Client: The target is the Toxin-antitoxin system, toxin component, RelE/ParE family, from Campylobacter. These are the two sequences, numbered sequentially along each chain.
Target: MNYEIIIDTKPNSFLKKLAKTTPKDFNKIDGFLKRLESIQEPLKLPNCTKLVAFSDNRYRWRLGNHRIIAIIAKNQIQIIHIAKRDEKTYG
Starting nanobody, our first template: EVQLVESGGGLVQAGESLRLSCAASGSGDDYTYMGWYRQPPGKQREGVAAIIFLDRKTYAESVKGRFAISKANAKNTVYLQMNSLRPEDTAVYYCKVYYGNKEYWGQGTQVTVSS

Predicted structure:
Amino acid sequence: MNYEIIIDTKPNSFLKKLAKTTPKDFNKIDGFLKRLESIQEPLKLPNCTKLVAFSDNRYRWRLGNHRIIAIIAKNQIQIIHIAKRDEKTYG
Amino acid sequence: EVQLVESGGGLVQAGESLRLSCAASGSGDDYTYMGWYRQPPGKQREGVAAIIFLDRKTYAESVKGRFAISKANAKNTVYLQMNSLRPEDTAVYYCKVYYGNKEYWGQGTQVTVSS
């Protein structure tokens, strides 16, 4: 099953900036998004986690220094957020 | 709010070509998807071709090599060049865009390919 990949305005702007500022990270994310367009079971990838705290059908993929968050519908992956992974410290 | 105006449909013979146009309001930079679906008689609507984020083009397998999608950013217009048309391409063709995190559809334009 192939999914149609669509993207919201904010993650689209993030990608455009990343392509200019950090091409290696951009290429990794872009390559992964291309893979999502053709892969049969993107939700079963080992880097994928369902975000059960949300009432919608929301999933996260971890990819290097970034995370990708999307809402999944029949035949559609809607990318709603792409961000650098936060480092959390206490102290 | 987005307004979509489709044009270019019609009746042609198999092997001929048509070019569909969809003119969209708003800024071209704010569209993250511009593409075409079709609904053949008695069948479900299906994707045909799209320009997605980063200006990448996608095509349904049944139209690869025959159809070409393009856009003119200055006019906020997406085009579908349909070559080597077959009777199986007969359908109502719909423009679809994604703008401001919302999906918008055109009114549809009929394409009929006679044998």
The structures and binding effects we discuss are all computed; plausible as they may be, none has been measured.

Client: I'm worried T32F+I52H+R56Q+T58N might wreck binding. Should I be?

Consultant: Yes, binding is predicted to worsen by a wide margin, so the template stays unchanged. T32, in CDR1, uses its side chain to hydrogen-bond the backbone of the target's I7, and it also lies against I7 and N12. The other three are in CDR2. R56 forms salt bridges with the target's D30 and E37, while I52 and T58 only graze the surface. For the new side chains the model settles on no trustworthy placement, so their contacts can't be described. Phenylalanine can't make threonine's side-chain hydrogen bond, and glutamine has no charge to offer two acids. Either may contribute, but four mutations together don't reveal which one matters.

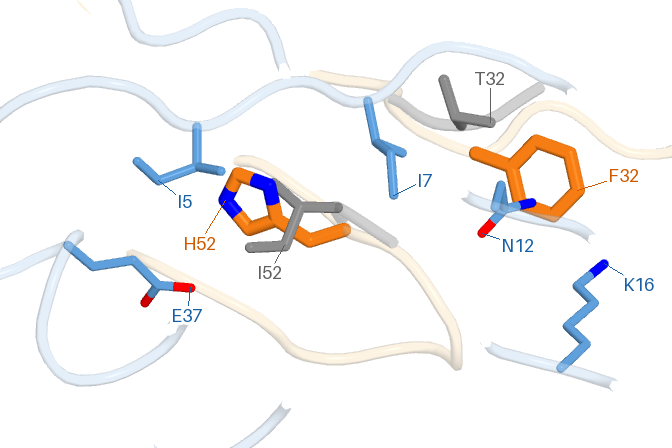
T32F and I52H laid onto the earlier design's pose near target residues I5, I7, N12, K16 and E37, with old side chains gray, new ones orange and the target blue. Dashes in these pictures mark polar contacts in a single prediction; only those that persist from model to model count as bonds in the text.

Client: Say we engineered F53P into the binder. Gain, loss, or no real change in binding?

Consultant: Loss, and a large one by prediction. The template is kept. F53 sits in CDR2 and reaches into a greasy patch of the target made by I5, I7, L15 and L33. With proline there, the predicted complex is too uncertain to read. Since this is a single mutation, the loss belongs to it. The likely reason is that proline is much smaller and has no aromatic ring, so it covers far less of that patch.

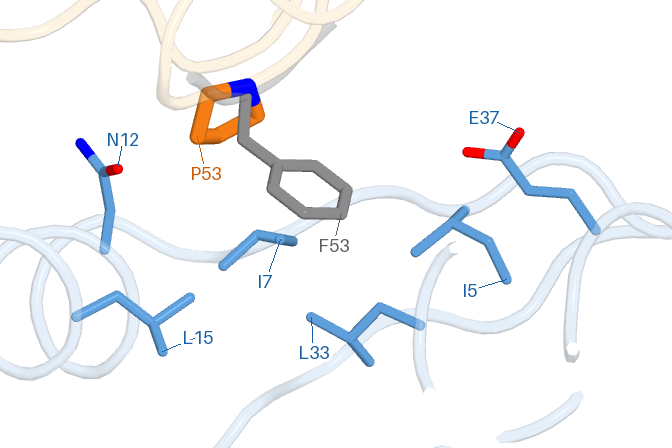
F53P, with target residues I5, I7, N12, L15, L33 and E37.

Client: I'm planning to introduce T32D. What happens to binding?

Consultant: Binding is expected to decrease sharply, and the template doesn't change. This design tests position 32 alone. The threonine there is small, polar enough to hydrogen-bond the backbone of the target's I7, and greasy enough to rest against I7's side chain. Aspartate is also small, but it carries a negative charge, which probably sits poorly beside isoleucine. The model offers no dependable pose for D32, so what replaces the old contacts is unknown.

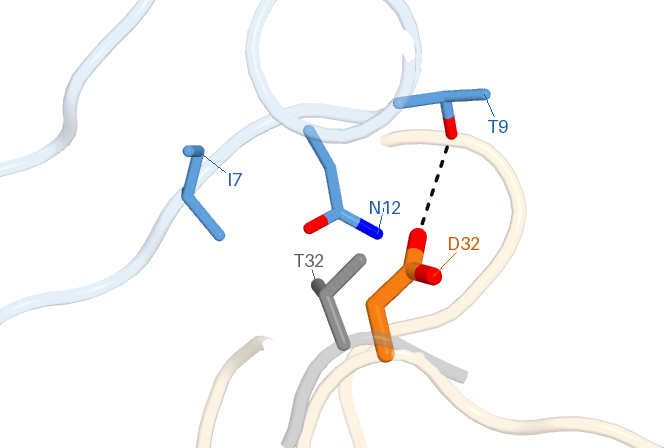
T32D, with target residues I7, T9 and N12.

Client: Can T32I+Y33R+F53V+Y98T be regarded as beneficial for engagement of the target?

Consultant: No, the combination is predicted to be strongly detrimental, and the template stands. It alters four contact residues at once. T32 and F53 have the roles already described. Y33, in CDR1, hydrogen-bonds the target's E4 and touches I6. Y98, in CDR3, lies over I6, I7 and D8 and hydrogen-bonds D8 and Q78. None of the replacements is placed reliably. Two aromatic rings are traded for the smaller valine and threonine, which plausibly costs contact area, but the damage can't be divided among the four.

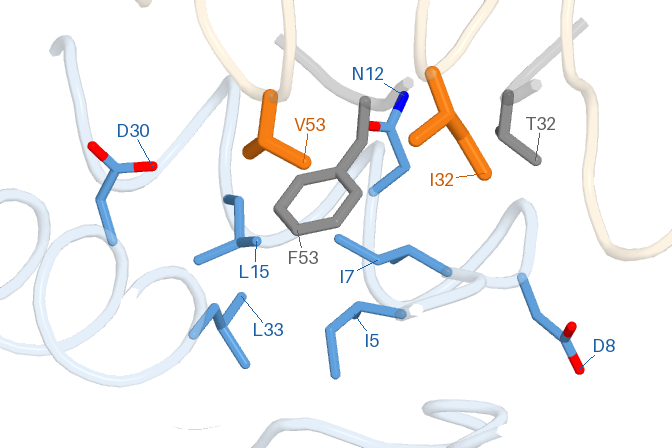
T32I and F53V, with target residues I5, I7, D8, N12, L15, D30 and L33.

Client: I'm worried K96Y might wreck binding. Should I be?

Consultant: Yes, the predictions point to a much weaker binder, so the template is retained. K96 is in CDR3, where its positive charge forms a salt bridge with the target's E4. Tyrosine brings an aromatic ring but no positive charge, so that ion pair cannot form. This is the probable cause, as nothing else changes. Where Y96 would go instead is unclear, because the modelled pose isn't reliable.

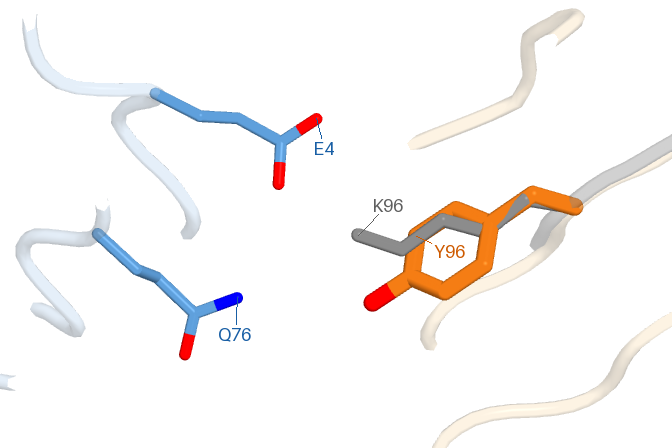
K96Y laid onto the earlier design's pose, with target residues E4 and Q76.

Client: Say we engineered R56W into the binder. Gain, loss, or no real change in binding?

Consultant: Loss, according to the model, though not among the largest. The template remains. R56 pairs with two target acids, D30 and E37, and lies along K34 despite the like charge. Here the new contacts can be read: W56 covers I5, L33, K34 and E37, and the neighbouring T58 now reaches E37 as well. In exchange, both salt bridges disappear and F53 loses its contact with I5. It seems that extra aromatic surface doesn't make up for the missing positive charge between two acids.

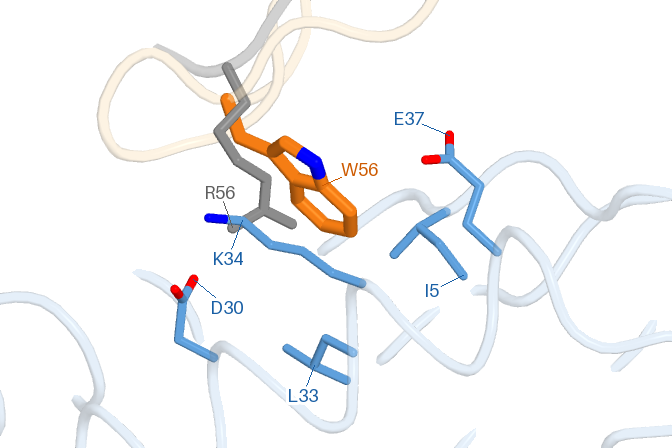
R56W, with target residues I5, D30, L33, K34 and E37.

Client: I'm planning to introduce T32L+I52V+L54M+R56Y. What happens to binding?

Consultant: Binding drops heavily in the predictions, and the template carries on as before. T32 loses its hydrogen-bonding side chain to leucine, and R56 loses its charge to tyrosine. I52 and L54 get milder swaps, greasy for greasy; L54 is the CDR2 residue that rests on the target's F26. The model finds no convincing arrangement for any of the four. The changes at 32 and 56 look like the harsher ones chemically, but this design can't prove that, nor does it condemn I52V or L54M.

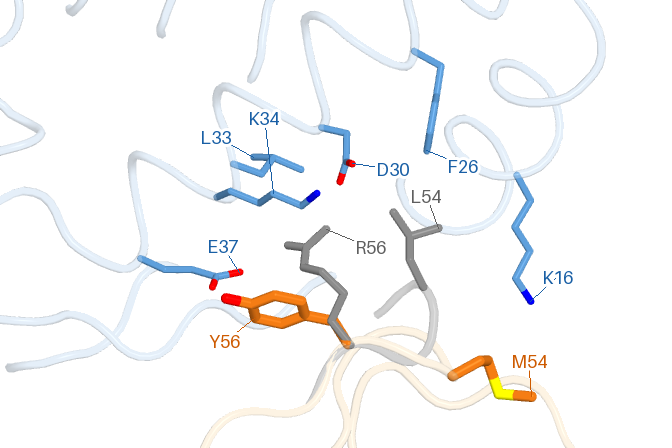
L54M and R56Y laid onto the earlier design's pose, with target residues K16, F26, D30, L33, K34 and E37.

Client: Can G100A be regarded as beneficial for engagement of the target?

Consultant: No, it is predicted to be inconsequential, so the template is not replaced. G100 is in CDR3 and only brushes the target's T9. Alanine adds one small methyl group and keeps the same faint touch. With so little contact before or after, a neutral result is unsurprising.

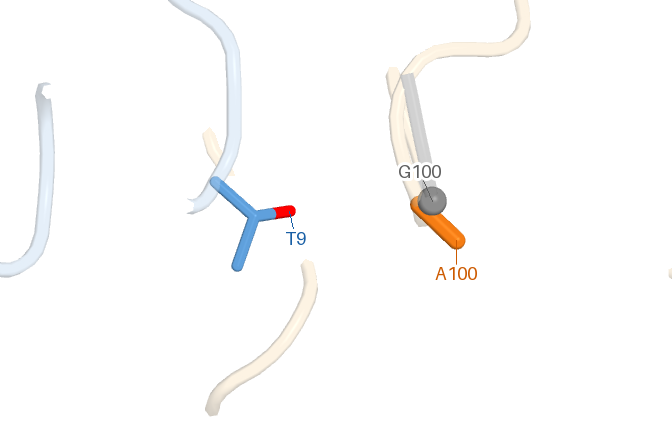
G100A, with target residue T9.

Client: I'm worried T58S+K96R+Y98T+G100Y might wreck binding. Should I be?

Consultant: Yes, a severe loss is predicted, and the template holds. K96R keeps the positive charge facing the target's E4, and T58S is a small change at the edge of CDR2. The other two are bigger steps: Y98T removes the ring lying over I6, I7 and D8, and G100Y puts a bulky side chain where there was none. No reliable pose emerges, so the new contacts are unknown. Losing the Y98 ring is one plausible cause, but the design doesn't isolate it, and the neutral G100A says little about a residue as large as tyrosine.

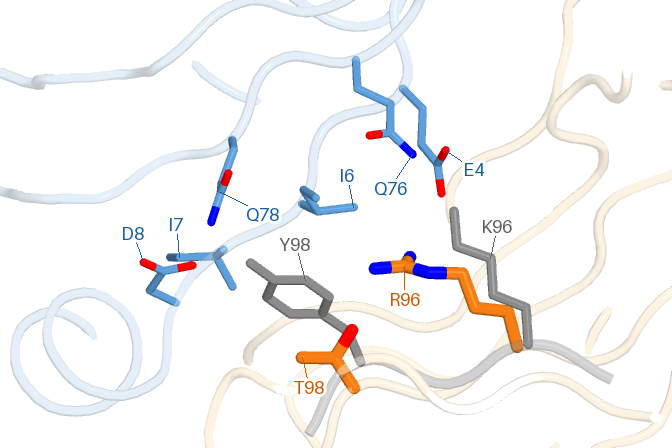
K96R and Y98T, with target residues E4, I6, I7, D8, Q76 and Q78.

Client: Say we engineered L54K into the binder. Gain, loss, or no real change in binding?

Consultant: Loss, and the model expects it to be large. The template is unaffected. L54 has one clear partner, the target's F26, in a greasy-on-greasy contact. Lysine is long enough to reach the same area but ends in a positive charge, which likely pays a price for sitting against a phenylalanine. The pose is too uncertain to show where K54 ends up, but as a lone mutation it accounts for the whole loss.

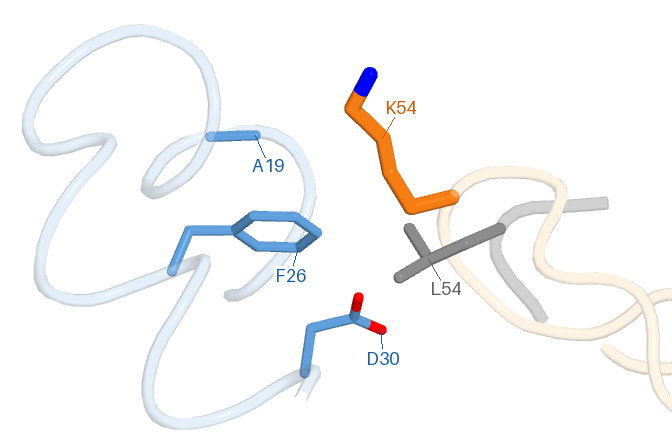
L54K, with target residues A19, F26 and D30.

Client: I'm planning to introduce E103T. What happens to binding?

Consultant: Binding is predicted to increase, and the design with T103 becomes the new template. E103, near the end of CDR3, makes only a marginal contact with the target's Q76, and T103 makes no lasting contact at all. The contacts therefore don't explain the gain. What can be said is that a negative charge leaves a spot where it had no strong partner on the target.

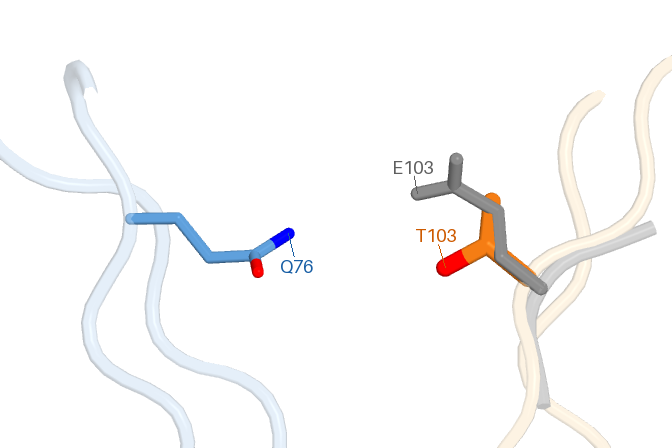
E103T, with target residue Q76.

Client: Can D30G+Y33D+L54K+T58K be regarded as beneficial for engagement of the target?

Consultant: No, it is modelled as highly detrimental, so the E103T template is kept. This time the contacts are readable. The binder's D30, in CDR1, gives up a faint touch on T9. D33 loses everything Y33 had with E4 and I6. K54 still rests on F26, and K58 gains a hydrogen bond to T9, while F53 drops its contact with I5. One likely problem is D33, which brings a negative charge towards the target's own acid, E4. Another is K54, since L54K is also predicted to be costly alone. The shares can't be separated.

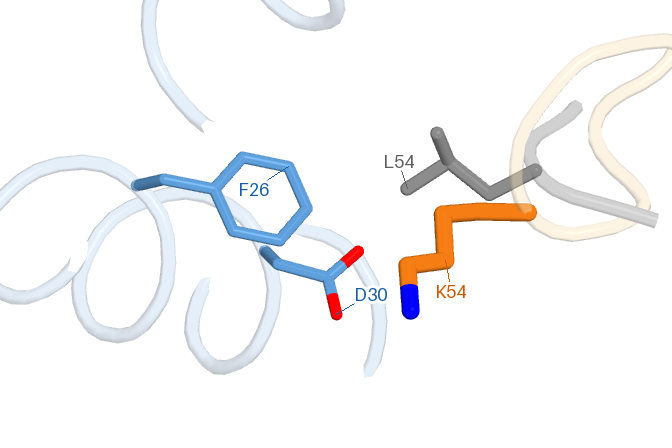
L54K within the four-mutation design, with target residues F26 and D30.

Client: I'm worried Y33S+F53W+L54M+K57A might wreck binding. Should I be?

Consultant: No, together they should enhance it, and all four enter the template beside E103T. S33 makes no lasting contact, so Y33's links to E4 and I6 are gone. W53 stays on I5, L15 and L33, gives up I7, and gains a hydrogen bond to the target's D30. M54 keeps the contact with F26. Position 57 touches nothing before or after. R56 loses its salt bridge to D30 but keeps the one to E37. Tryptophan can combine broad greasy contact with a hydrogen bond, which may help here, but the gain belongs to the set, not to any one member.

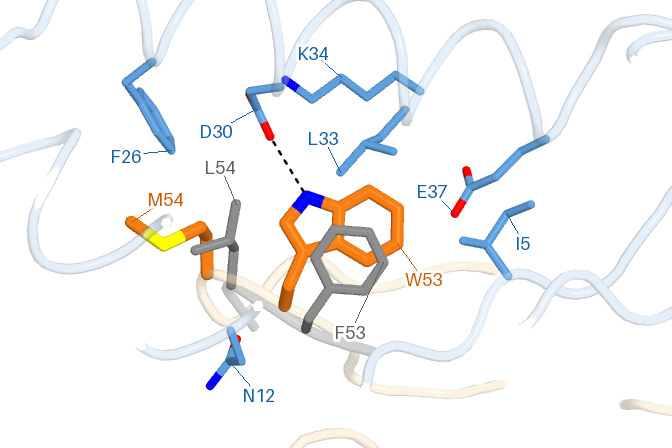
F53W and L54M, with target residues I5, N12, F26, D30, L33, K34 and E37.

Client: Say we engineered D30M into the binder. Gain, loss, or no real change in binding?

Consultant: Loss is the prediction, a clear one, and the template is not updated. The binder's D30 only skims the target's T9, and M30 makes no lasting contact. The notable change is elsewhere: N101, in CDR3, loses its side-chain hydrogen bonds to T9, both to the backbone and to the side chain. That fits a weaker interface, though the contacts don't show why a swap at position 30 would disturb N101.

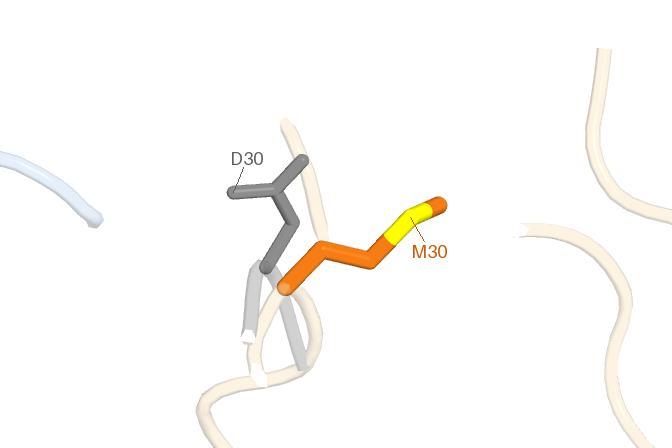
D30M, with no target residue close enough to be drawn.

Client: I'm planning to introduce I52V. What happens to binding?

Consultant: Binding is expected to increase, and V52 joins the template. I52 barely meets the target's E37, and the slightly smaller valine doesn't meet it at all. The benefit appears next door, where W53 now also contacts K34 and E37. A plausible reading is that trimming position 52 lets the large tryptophan settle more fully. The mutation is tested alone here, so the gain is its own, at least in this template.

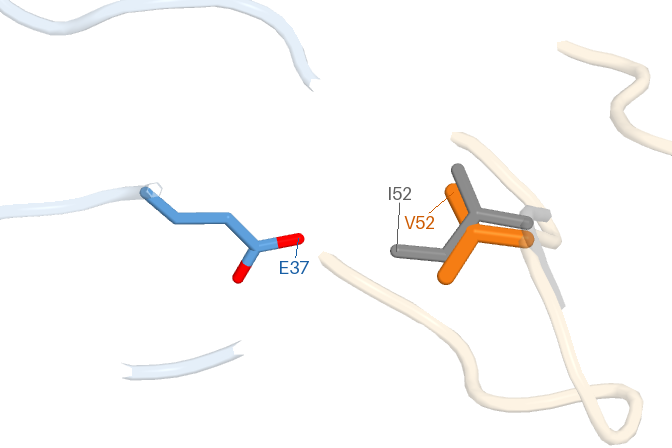
I52V, with target residue E37.

Client: Can G100A be regarded as beneficial for engagement of the target, now that the template has changed?

Consultant: No, it again looks inconsequential in the predictions, and the template keeps G100. As before, both glycine and alanine touch T9 only lightly. The surrounding CDR2 changes don't alter that, so this spot appears indifferent to one extra methyl group.

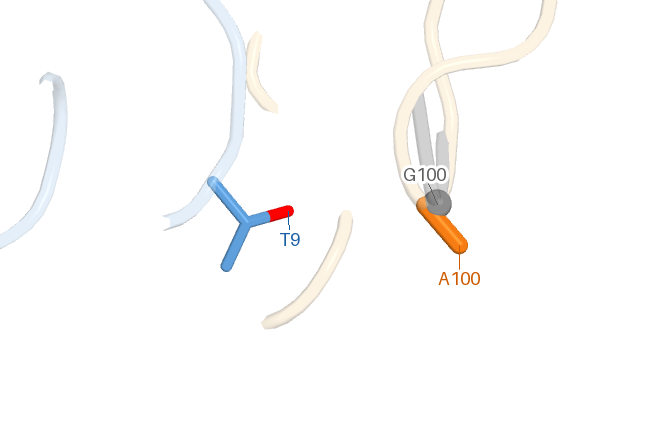
G100A in the updated template, with target residue T9.

Client: I'm worried G28S might wreck binding. Should I be?

Consultant: No, it seems to leave binding alone, as far as the model can tell, and the template keeps G28. This CDR1 residue has no lasting contact with the target, and neither does the serine. A small polar side chain that meets nothing on the target has little means of helping or hurting directly.

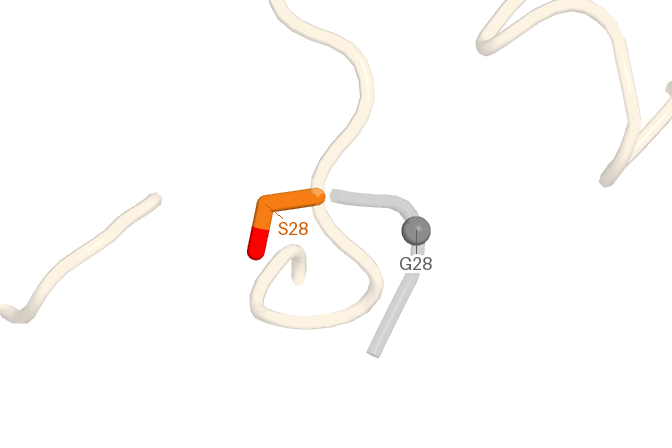
G28S, with the old binder laid onto the new pose and no target residue close enough to be drawn.

Client: Which design is best overall, then?

Consultant: The template with Y33S, I52V, F53W, L54M, K57A and E103T. It is predicted to bind far better than the starting nanobody, and the model is confident of its interface.
Best design: EVQLVESGGGLVQAGESLRLSCAASGSGDDYTSMGWYRQPPGKQREGVAAIVWMDRATYAESVKGRFAISKANAKNTVYLQMNSLRPEDTAVYYCKVYYGNKTYWGQGTQVTVSS

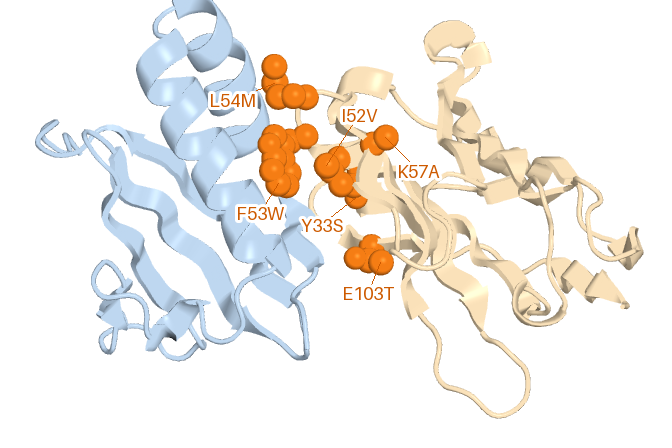
The whole final complex, with the target pale blue, the binder pale orange and the side chains that differ from the start as orange spheres.

Client: What does this target want from a binder?

Consultant: The predictions favor greasy side chains over a greasy patch, with positive charges aimed at the acids around it.

Position 53 is central. It wants a large aromatic: in the best design W53 covers I5, I7, L33, K34 and E37 and hydrogen-bonds D30. Proline there is very costly. Keep position 52 modest, since valine beats isoleucine beside that tryptophan. Position 54 wants an uncharged, greasy side chain against F26. Leucine and methionine both appear in good designs, whereas lysine is a large loss.

Positions 56 and 96 want positive charge, for E37 and E4 respectively. Tryptophan at 56 and tyrosine at 96 both lose out. Arginine at 96 appears only in a failed combination, so it remains an open question.

Position 32 favors threonine, which joins a hydrogen bond to I7's backbone with light greasy contact. Aspartate is clearly poor there, and phenylalanine, isoleucine and leucine appear only in losing combinations. In CDR3, Y98 and N101 hold I6, I7, D8, T9 and Q78. Keeping them is sensible, though Y98T is never tested alone and N101 is never changed. Aspartate at the binder's position 30 is also worth keeping over methionine, despite its slight contact.

Other positions are more forgiving. Serine at 33 is accepted within a winning set, threonine at 103 is better than glutamate, and small changes at 28 and 100 hardly matter. Above all, avoid putting a charge against F26, shrinking the aromatic at 53, or removing the positive charges that face E4 and E37.